Biochemist: This site on a bacterial SCP2 domain-containing protein mixes greasy side chains on its strands with loops rich in asparagine and aspartate. How does a nanobody cover the first kind of surface while satisfying the hydrogen bonds of the second?

The target sequence is: MKFSFLLYALKIKIQKAAKKSAEFKEHLKEKNFTLVIKTADGKRGRFFTFLNGDVISKKGDDTNANVSLIWKDADSAFKIMASGNNEETMKALQNGILKLEGDAQLALWFTGTIKMMMKA

The starting nanobody is: EVQLVESGGGLVQPGGSLRLSCAASDYTSSIRTTGWYRQAPGKGREFVAAITSGGIPLYADSVKGRFTISRDNSKNTVYLQMNSLRAEDTAVYYCAAILRVNPNKPYWGQGTQVTVSS

Predicted structure:
């Protein structure tokens, strides 16, 4: 519940930032791909498709996404993602709480994009 | 090398319907997402609809309930069924695709003109 709401809020924040800042909109045009953030049990997730500076997103999985961020469970995902703490995210990768499948460079771009968006 | 070919544009009266097609001419690259954009004179390209490789449709608010996107994987073709057309839908419609192997830029078709005029 909290995890799904955070993912929805992330979609809204990215869309709003793109409307307010031409610079951010142009940054979004750099990559065209689909990223999924989901739980390992497949019960919760959201995909984000970046296309021509737009972010298009829907609840659910896209098994053909270019990159997937797969959390062991929703509670761990929410705690770590809400913290914004890069060290906790790296620990989650190291201990298997978070798995990355697919193009790691796109995952890094996504993380940098979120940081850029939050810098207001 | 992937080429996208749009077809199905034309002149139609308000309230009418058209079906656009976007065919890929070289299928050796997997298409992950196909979308439609449109560009009216003097404006930038505007998102219309997209369909994921898993078949999940996505729509801009301005076209929800009137347009339906679908895909025929056996023909590598994505369709945009446009119903209840309005004058403000007049634009050049472009197909865009995100490929499995080259995510940096979408591939664009040449465009097909849709004109809604009474």
């Amino acid at each position: 519940m909290k995890f799904s709401f955070l993912l929805y809020a992330l979609k809204i924040k990215i869309q709003k930032a793109a409307k307010k800042s031409a610079e951010f909109k142009e940054h979004l045009k750099e990559k065209n791909f689909t990223l999924v953030i989901k739980t390992a049990d497949g019960k919760r997730g959201r995909f984000f498709t970046f296309l021509n500076g737009d972010v298009i997103s829907k609840k659910g999985d896209d098994t053909n996404a270019n990159v997937s961020l797969i959390w062991k469970d929703a509670d761990s995902a929410f705690k770590i993602m809400a913290s914004g703490n890069n060290e906790e995210t790296m620990k989650a990768l190291q201990n298997g709480i978070l798995k990355l499948e697919g193009d790691a460079q796109l995952a890094l771009w996504f993380t940098g994009t979120i940081k850029m968006m939050m810098k207001a | 090398e992937v080429q996208l070919v749009e077809s199905g544009g034309g002149l139609v009266q308000p309230g009418g319907s058209l079906r656009l097609s976007c065919a890929a001419s070289d299928y050796t690259s997997s298409i992950r997402t196909t979308g439609w954009y449109r560009q009216a004179p003097g404006k930038g390209r505007e998102f219309v609809a997209a369909i994921t490789s898993g078949g999940i449709p996505l729509y801009a608010d301005s076209v929800k309930g009137r347009f339906t996107i679908s895909r025929d994987n056996s023909k590598n073709t994505v369709y945009l069924q446009m119903n209840s057309l309005r004058a403000e839908d007049t634009a050049v419609y472009y197909c865009a695709a995100i490929l499995r192997v080259n995510p940096n830029k979408p591939y664009w078709g040449q465009g097909t003109q849709v004109t809604v005029s009474s």

Structural biologist: Numbering runs sequentially along each chain, with no antibody scheme. Every structure and binding effect here is a computed prediction, not a laboratory measurement. At the start, the binder's CDR2 covers target F47 and K58, CDR1 reaches target N64, and CDR3 lies along target N32 and L51.

Biochemist: With P to T at position 103, in CDR3, does the mutant still hold onto the target as well as before?

Structural biologist: Yes, and it is predicted to hold even better. Both residues share a main-chain hydrogen bond with target N32. Threonine gives up proline's contact with target L106 but makes a further backbone bond to N32, while binder N104 loses its own. The backbone NH that proline lacks may contribute. This becomes the current lead.

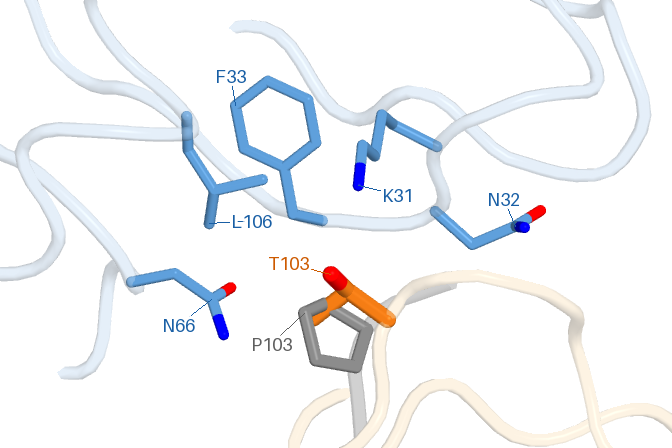
P to T at position 103 near target N32 and L106, with the old side chain gray, the new one orange and target residues blue. These views use one predicted model apiece and draw its polar contacts as dashes; the text goes by what most predictions agree on, which may be fewer bonds.

Biochemist: Is P to M at position 57, in CDR2, harmful or helpful to the complex?

Structural biologist: Harmful, by prediction. Either residue bonds to target K58 through its backbone, so the contacts don't explain the loss. Proline may help by stiffening this stretch, and it stays.

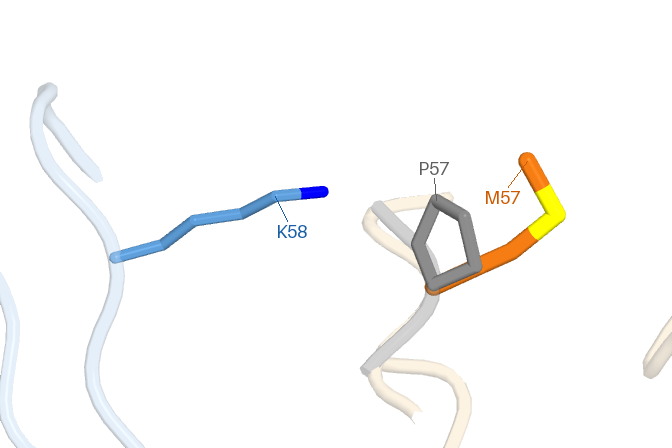
P to M at position 57, beside target K58.

Biochemist: Does the binder bind better with P to T at position 106, in CDR3?

Structural biologist: No, predicted binding is about the same. Proline rests against target N32 and L51, whereas threonine hydrogen bonds to N32 and leaves L51. Binder Y37, I98 and N104 also shed contacts. The polar gain may just offset these losses, so the current lead stands.

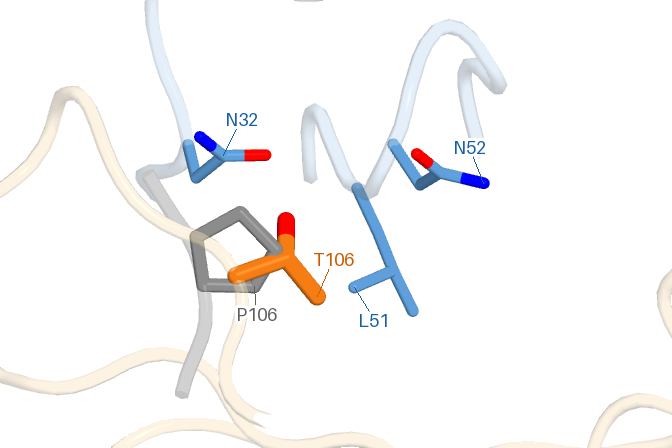
P to T at position 106, with target N32, L51 and N52.

Biochemist: Would swapping the current lead for the mutant with T to I at position 103 improve our hit?

Structural biologist: No, that is a predicted setback. Isoleucine keeps the backbone bonds to target N32 and adds contact with target K31, N32 and L106, but binder R100 loses a backbone bond to target N66. The larger side chain may nudge the loop out of place.

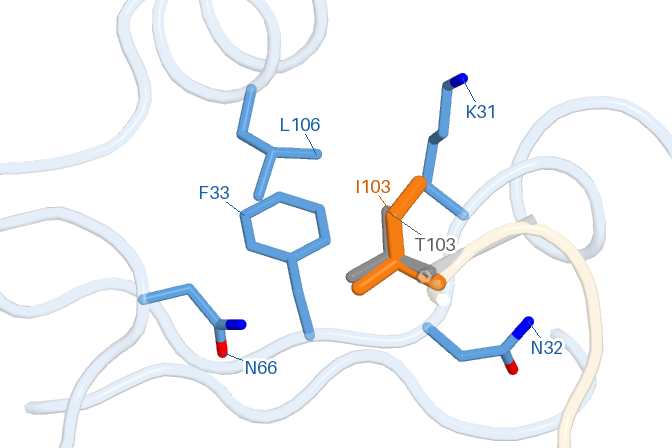
T to I at position 103, with target K31, N32 and L106.

Biochemist: True or false: with R to Q at position 32, in CDR1, the binder no longer binds as well as the current lead.

Structural biologist: False; it is predicted to bind better. Arginine lies against target N64 and bonds to its backbone. Glutamine keeps that bond, adds hydrogen bonds to target T34 and D62, and nestles against T34. Binder L99 gains a backbone bond to target N66 as CDR3 contacts shift. A shorter side chain seems to fit here more easily, and this mutant is now the current lead.

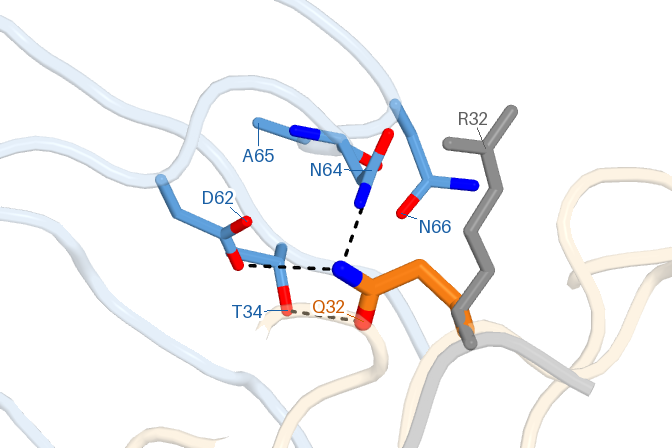
R to Q at position 32, among target T34, D62 and N64.

Biochemist: If we go back, with T to P at position 103, does the mutant hold on as well?

Structural biologist: No, it is expected to hold less well. In the current lead, threonine touches target F33 and L106 and bonds main chain to main chain with target N32. Proline keeps the packing but loses the bond, which supports the idea that the backbone matters here. Threonine stays.

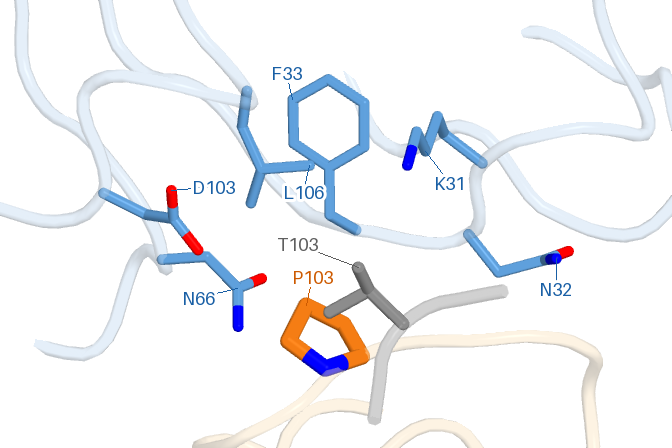
T to P at position 103, with target N32, F33 and L106.

Biochemist: Does L to F at position 99, in CDR3, harm the complex or help it?

Structural biologist: Neither; it is modelled as roughly neutral. Leucine's backbone bond to target N66 goes, and phenylalanine only grazes target N32 and N66. The ring finds little to cover, and we keep leucine.

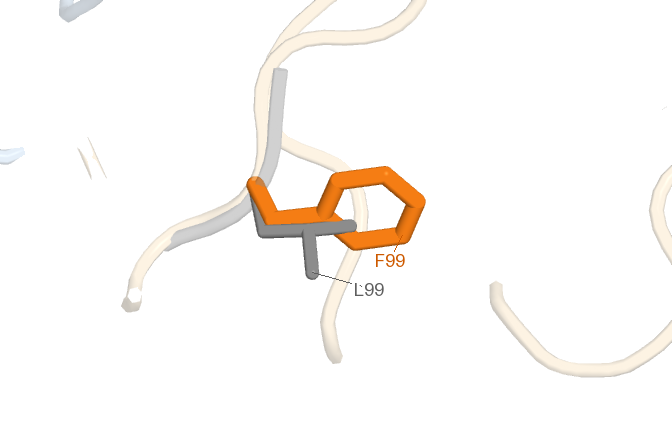
L to F at position 99, with no target residue close enough to be drawn.

Biochemist: Is binding better with T to R at position 52, in CDR2?

Structural biologist: No, it is predicted to be far worse. Threonine sits against the ring of target F47. Arginine abandons that for a salt bridge with target D62, and binder L99 loses its bond to target N66. A long, charged side chain probably fits poorly where a small one tucks in, even with a countercharge available.

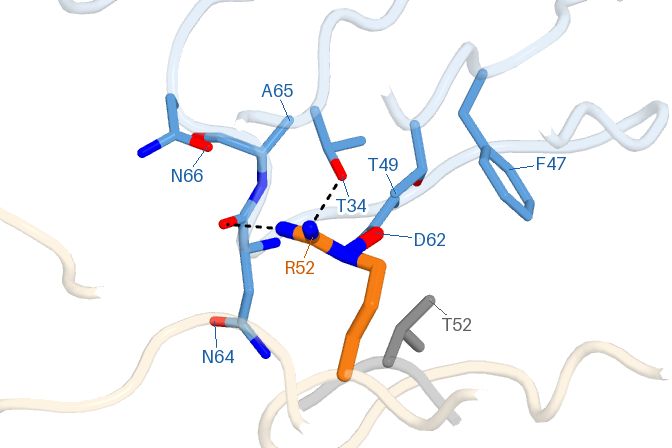
T to R at position 52, with target F47, D62 and N64.

Biochemist: Would taking P to Q at position 57 improve on the current lead?

Structural biologist: No, it is a computed step back. The backbone bond to target K58 survives, so again the contacts offer no explanation. With methionine and glutamine both faring worse, I infer that proline's constraint on the backbone is useful.

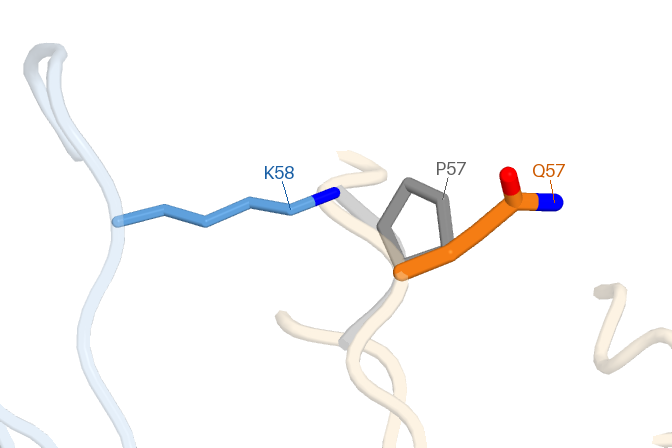
P to Q at position 57, beside target K58.

Biochemist: True or false: N to Q at position 104, in CDR3, leaves the binder weaker than the current lead.

Structural biologist: False; predicted binding is just as good. Glutamine loses asparagine's hydrogen bond to target K31 but keeps the backbone bond to target N32. The K31 bond appears to be worth little, and the current lead is unchanged.

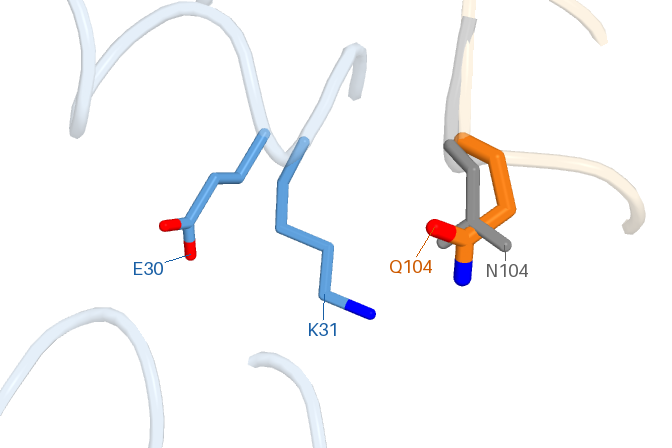
N to Q at position 104, near target E30 and K31.

Biochemist: Does the mutant with P to M at position 106 keep its hold on the target?

Structural biologist: Yes, about equally well in the prediction. Methionine covers target N32 and L51, as proline does. Around it, binder T103 and K105 gain backbone bonds to the target while L99 and N104 lose theirs. It looks like an even trade, and it isn't carried forward.

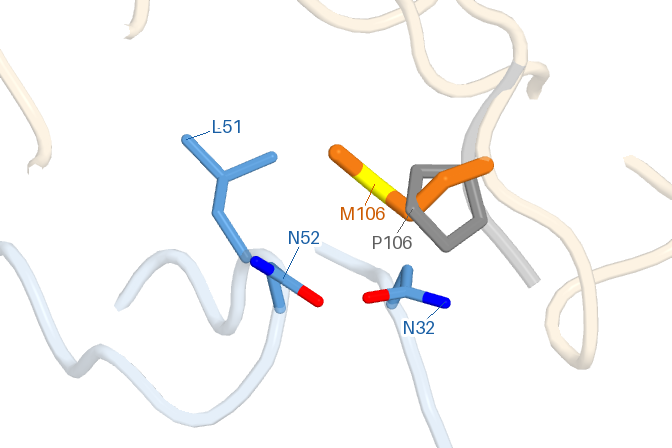
P to M at position 106, with target N32, L51 and N52.

Biochemist: Is I to D at position 56, in CDR2, helpful or harmful?

Structural biologist: The prediction says harmful. Aspartate still touches target F47 and adds a salt bridge with target K58, while binder L99 loses its bond to target N66. Stripping water from a carboxylate beside an aromatic ring probably costs more than the ion pair repays. Isoleucine remains.

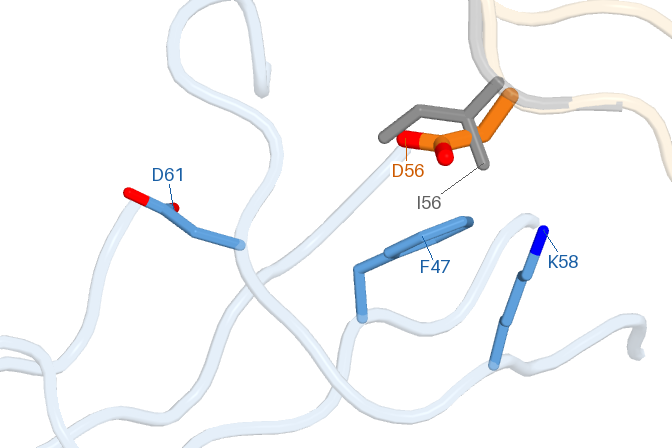
I to D at position 56, with target F47, K58 and D61.

Biochemist: Do we get better binding from I to T at position 98, in CDR3?

Structural biologist: No, it is expected to be much the same. Isoleucine contacts target N32 and F33, threonine contacts N32 and L51, and binder N104 loses its backbone bond to N32. A smaller branched residue seems tolerated, but it doesn't displace the current lead.

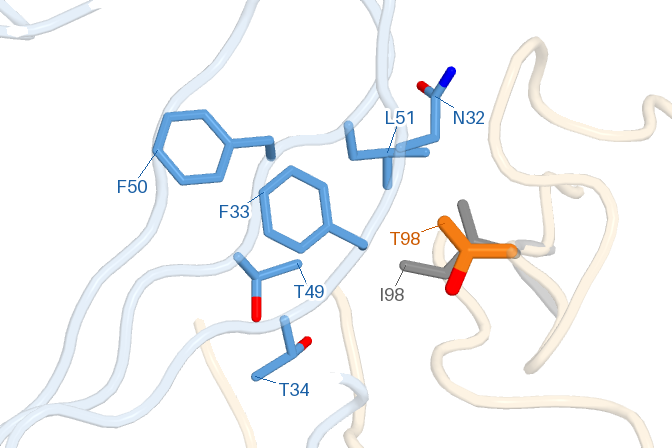
I to T at position 98, with target N32, F33 and L51.

Biochemist: Would switching to the mutant with N to G at position 104 be an improvement?

Structural biologist: No, it is a sideways move in the prediction, so asparagine stays. Glycine cannot make the side-chain bond to target K31, yet retains the backbone bond to target N32. Together with the glutamine result, that suggests this side chain contributes little.

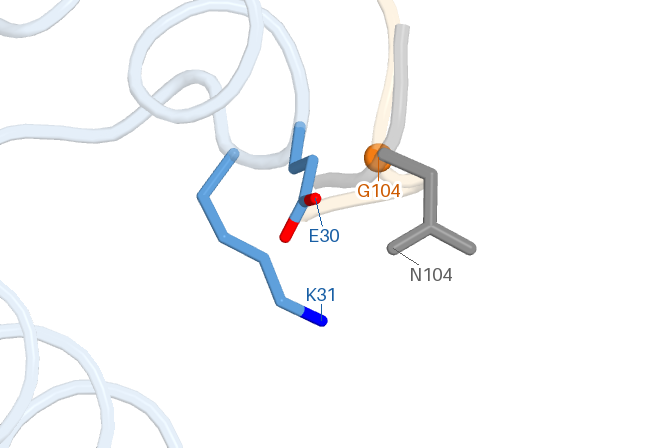
N to G at position 104, near target E30 and K31.

Biochemist: True or false: after P to V at position 106, the binder falls short of the current lead.

Structural biologist: False; it is predicted to bind far better, and becomes the current lead. Valine keeps proline's contacts with target N32 and L51 and also reaches target N52. Binder T103 gains a backbone bond to N32 while L99 and N104 lose theirs, but that happens with methionine too. Since similarly shaped threonine and longer methionine bring no gain, the spot seems to favor a side chain both compact and nonpolar, though the contacts hardly account for so large an effect.

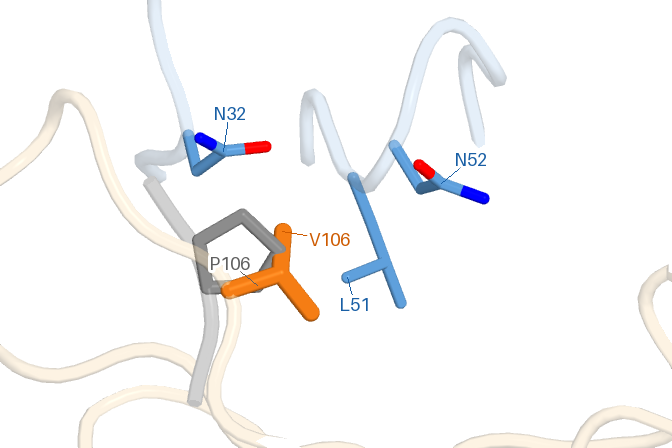
P to V at position 106, with target N32, L51 and N52.

Biochemist: With T to V at position 103, does the mutant hold on as well as before?

Structural biologist: Yes, just as well, as modelled. Valine preserves the backbone bonds to target N32 and the contact with target L106, while binder R100 and N104 gain bonds to target N64 and E30, respectively. The hydroxyl looks dispensable and, given isoleucine's result, small size may matter more. We keep threonine.

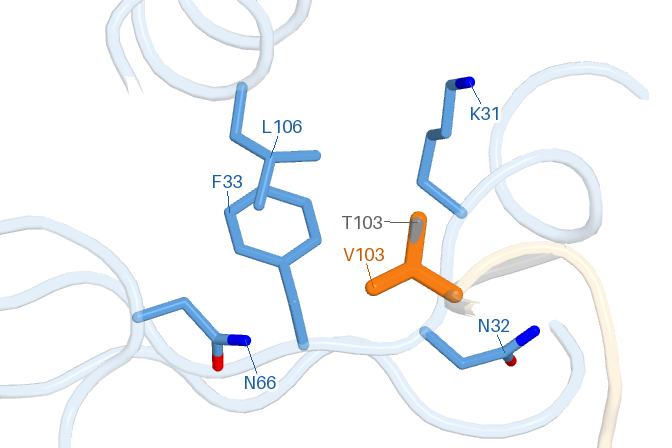
T to V at position 103, with target N32, F33 and L106.

Biochemist: Does R to E at position 100, in CDR3, hurt the complex or help it?

Structural biologist: It is predicted to hurt. In the current lead, arginine hydrogen bonds to the backbone of target N64 and A65. Glutamate cannot donate such bonds and keeps only its own backbone's bond to target N66. Binder Q32 also loses target D62, and binder T52 loses target F47. Negative charge may be unwelcome near this aspartate-bearing loop, so arginine stays.

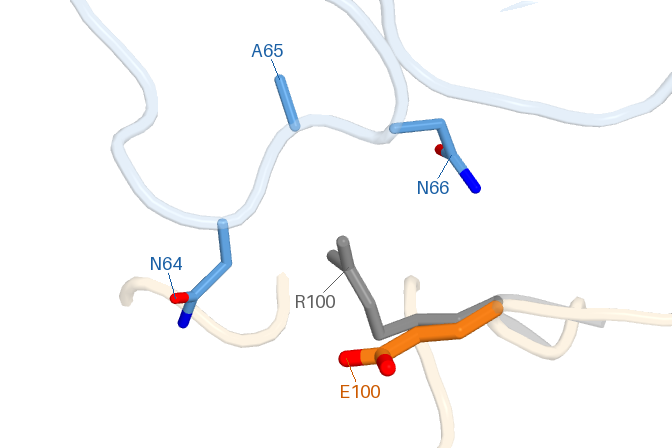
R to E at position 100, with target N64, A65 and N66.

Biochemist: Does the binder bind better with G to R at position 54, in CDR2?

Structural biologist: No, the computed binding is about level. Glycine scarcely reaches target D62 and N64, and arginine lies against both without forming a salt bridge. Binder Q32 trades its bond to D62 for one to target N66. There seems to be room here but little to gain, and glycine is retained.

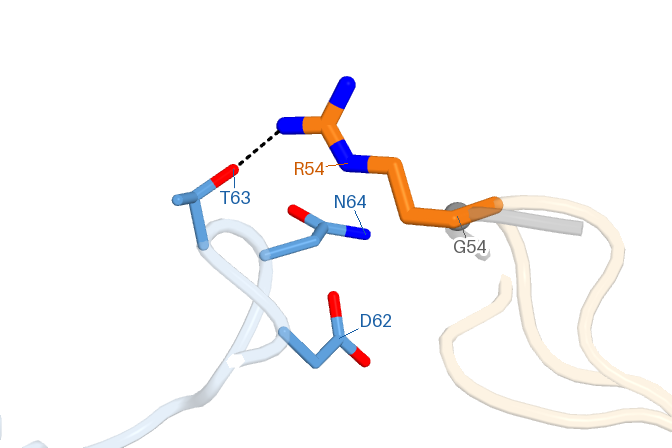
G to R at position 54, with target D62, T63 and N64.

Biochemist: Would replacing the current lead with the mutant carrying Q to L at position 32 improve our hit?

Structural biologist: No, the predicted change is lateral. Leucine gives up the hydrogen bonds to target T34, D62 and N64 and instead presses against target F33 and N64. Packing can apparently substitute for those bonds, so glutamine's advantage over arginine may owe more to size or lack of charge. Glutamine stays.

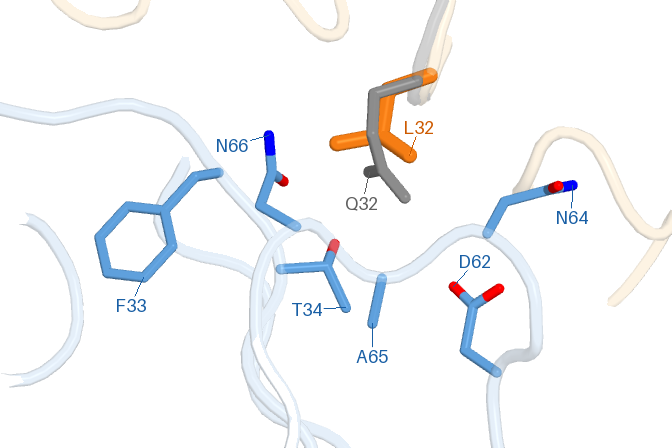
Q to L at position 32, with target F33, T34, D62 and N64.

Biochemist: Which design comes out best overall?

Structural biologist: The one combining R to Q at position 32, P to T at position 103 and P to V at position 106. It is predicted to bind far better than the start, with a confidently modelled interface.

Its sequence is: EVQLVESGGGLVQPGGSLRLSCAASDYTSSIQTTGWYRQAPGKGREFVAAITSGGIPLYADSVKGRFTISRDNSKNTVYLQMNSLRAEDTAVYYCAAILRVNTNKVYWGQGTQVTVSS

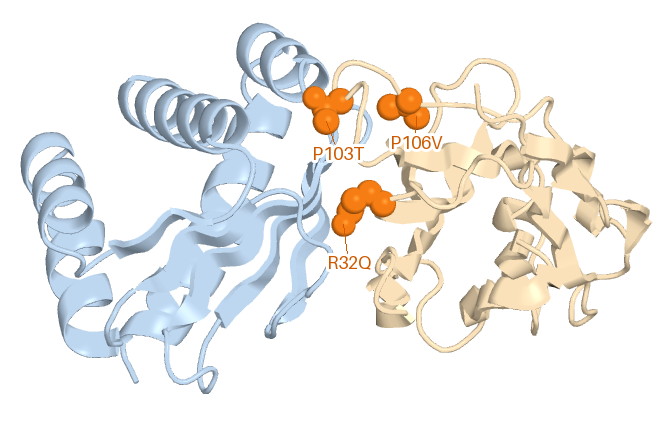
The whole final complex, with the target pale blue, the binder pale orange and side chains that differ from the start as orange spheres.

Biochemist: So what does this target want from a binder?

Structural biologist: In CDR3, the predictions favor compact, nonpolar valine at 106 against target N32, L51 and N52. They favor small threonine or valine at 103, with its backbone bonded to target N32, and arginine at 100 donating to the backbone of target N64 and A65. In CDR1, position 32 suits a medium-sized, uncharged residue, glutamine or leucine. In CDR2, they favor small T52 and nonpolar I56 against target F47, with proline at 57.

Binder Y37, F47, S53, L58 and W108 also carry the modelled interface, but no mutant tests them. Positions 54, 98, 99 and 104 tolerate the changes tried. The predictions argue against proline or isoleucine at 103, glutamate at 100, methionine or glutamine at 57, and charged residues at 52 or 56, even when they form a salt bridge.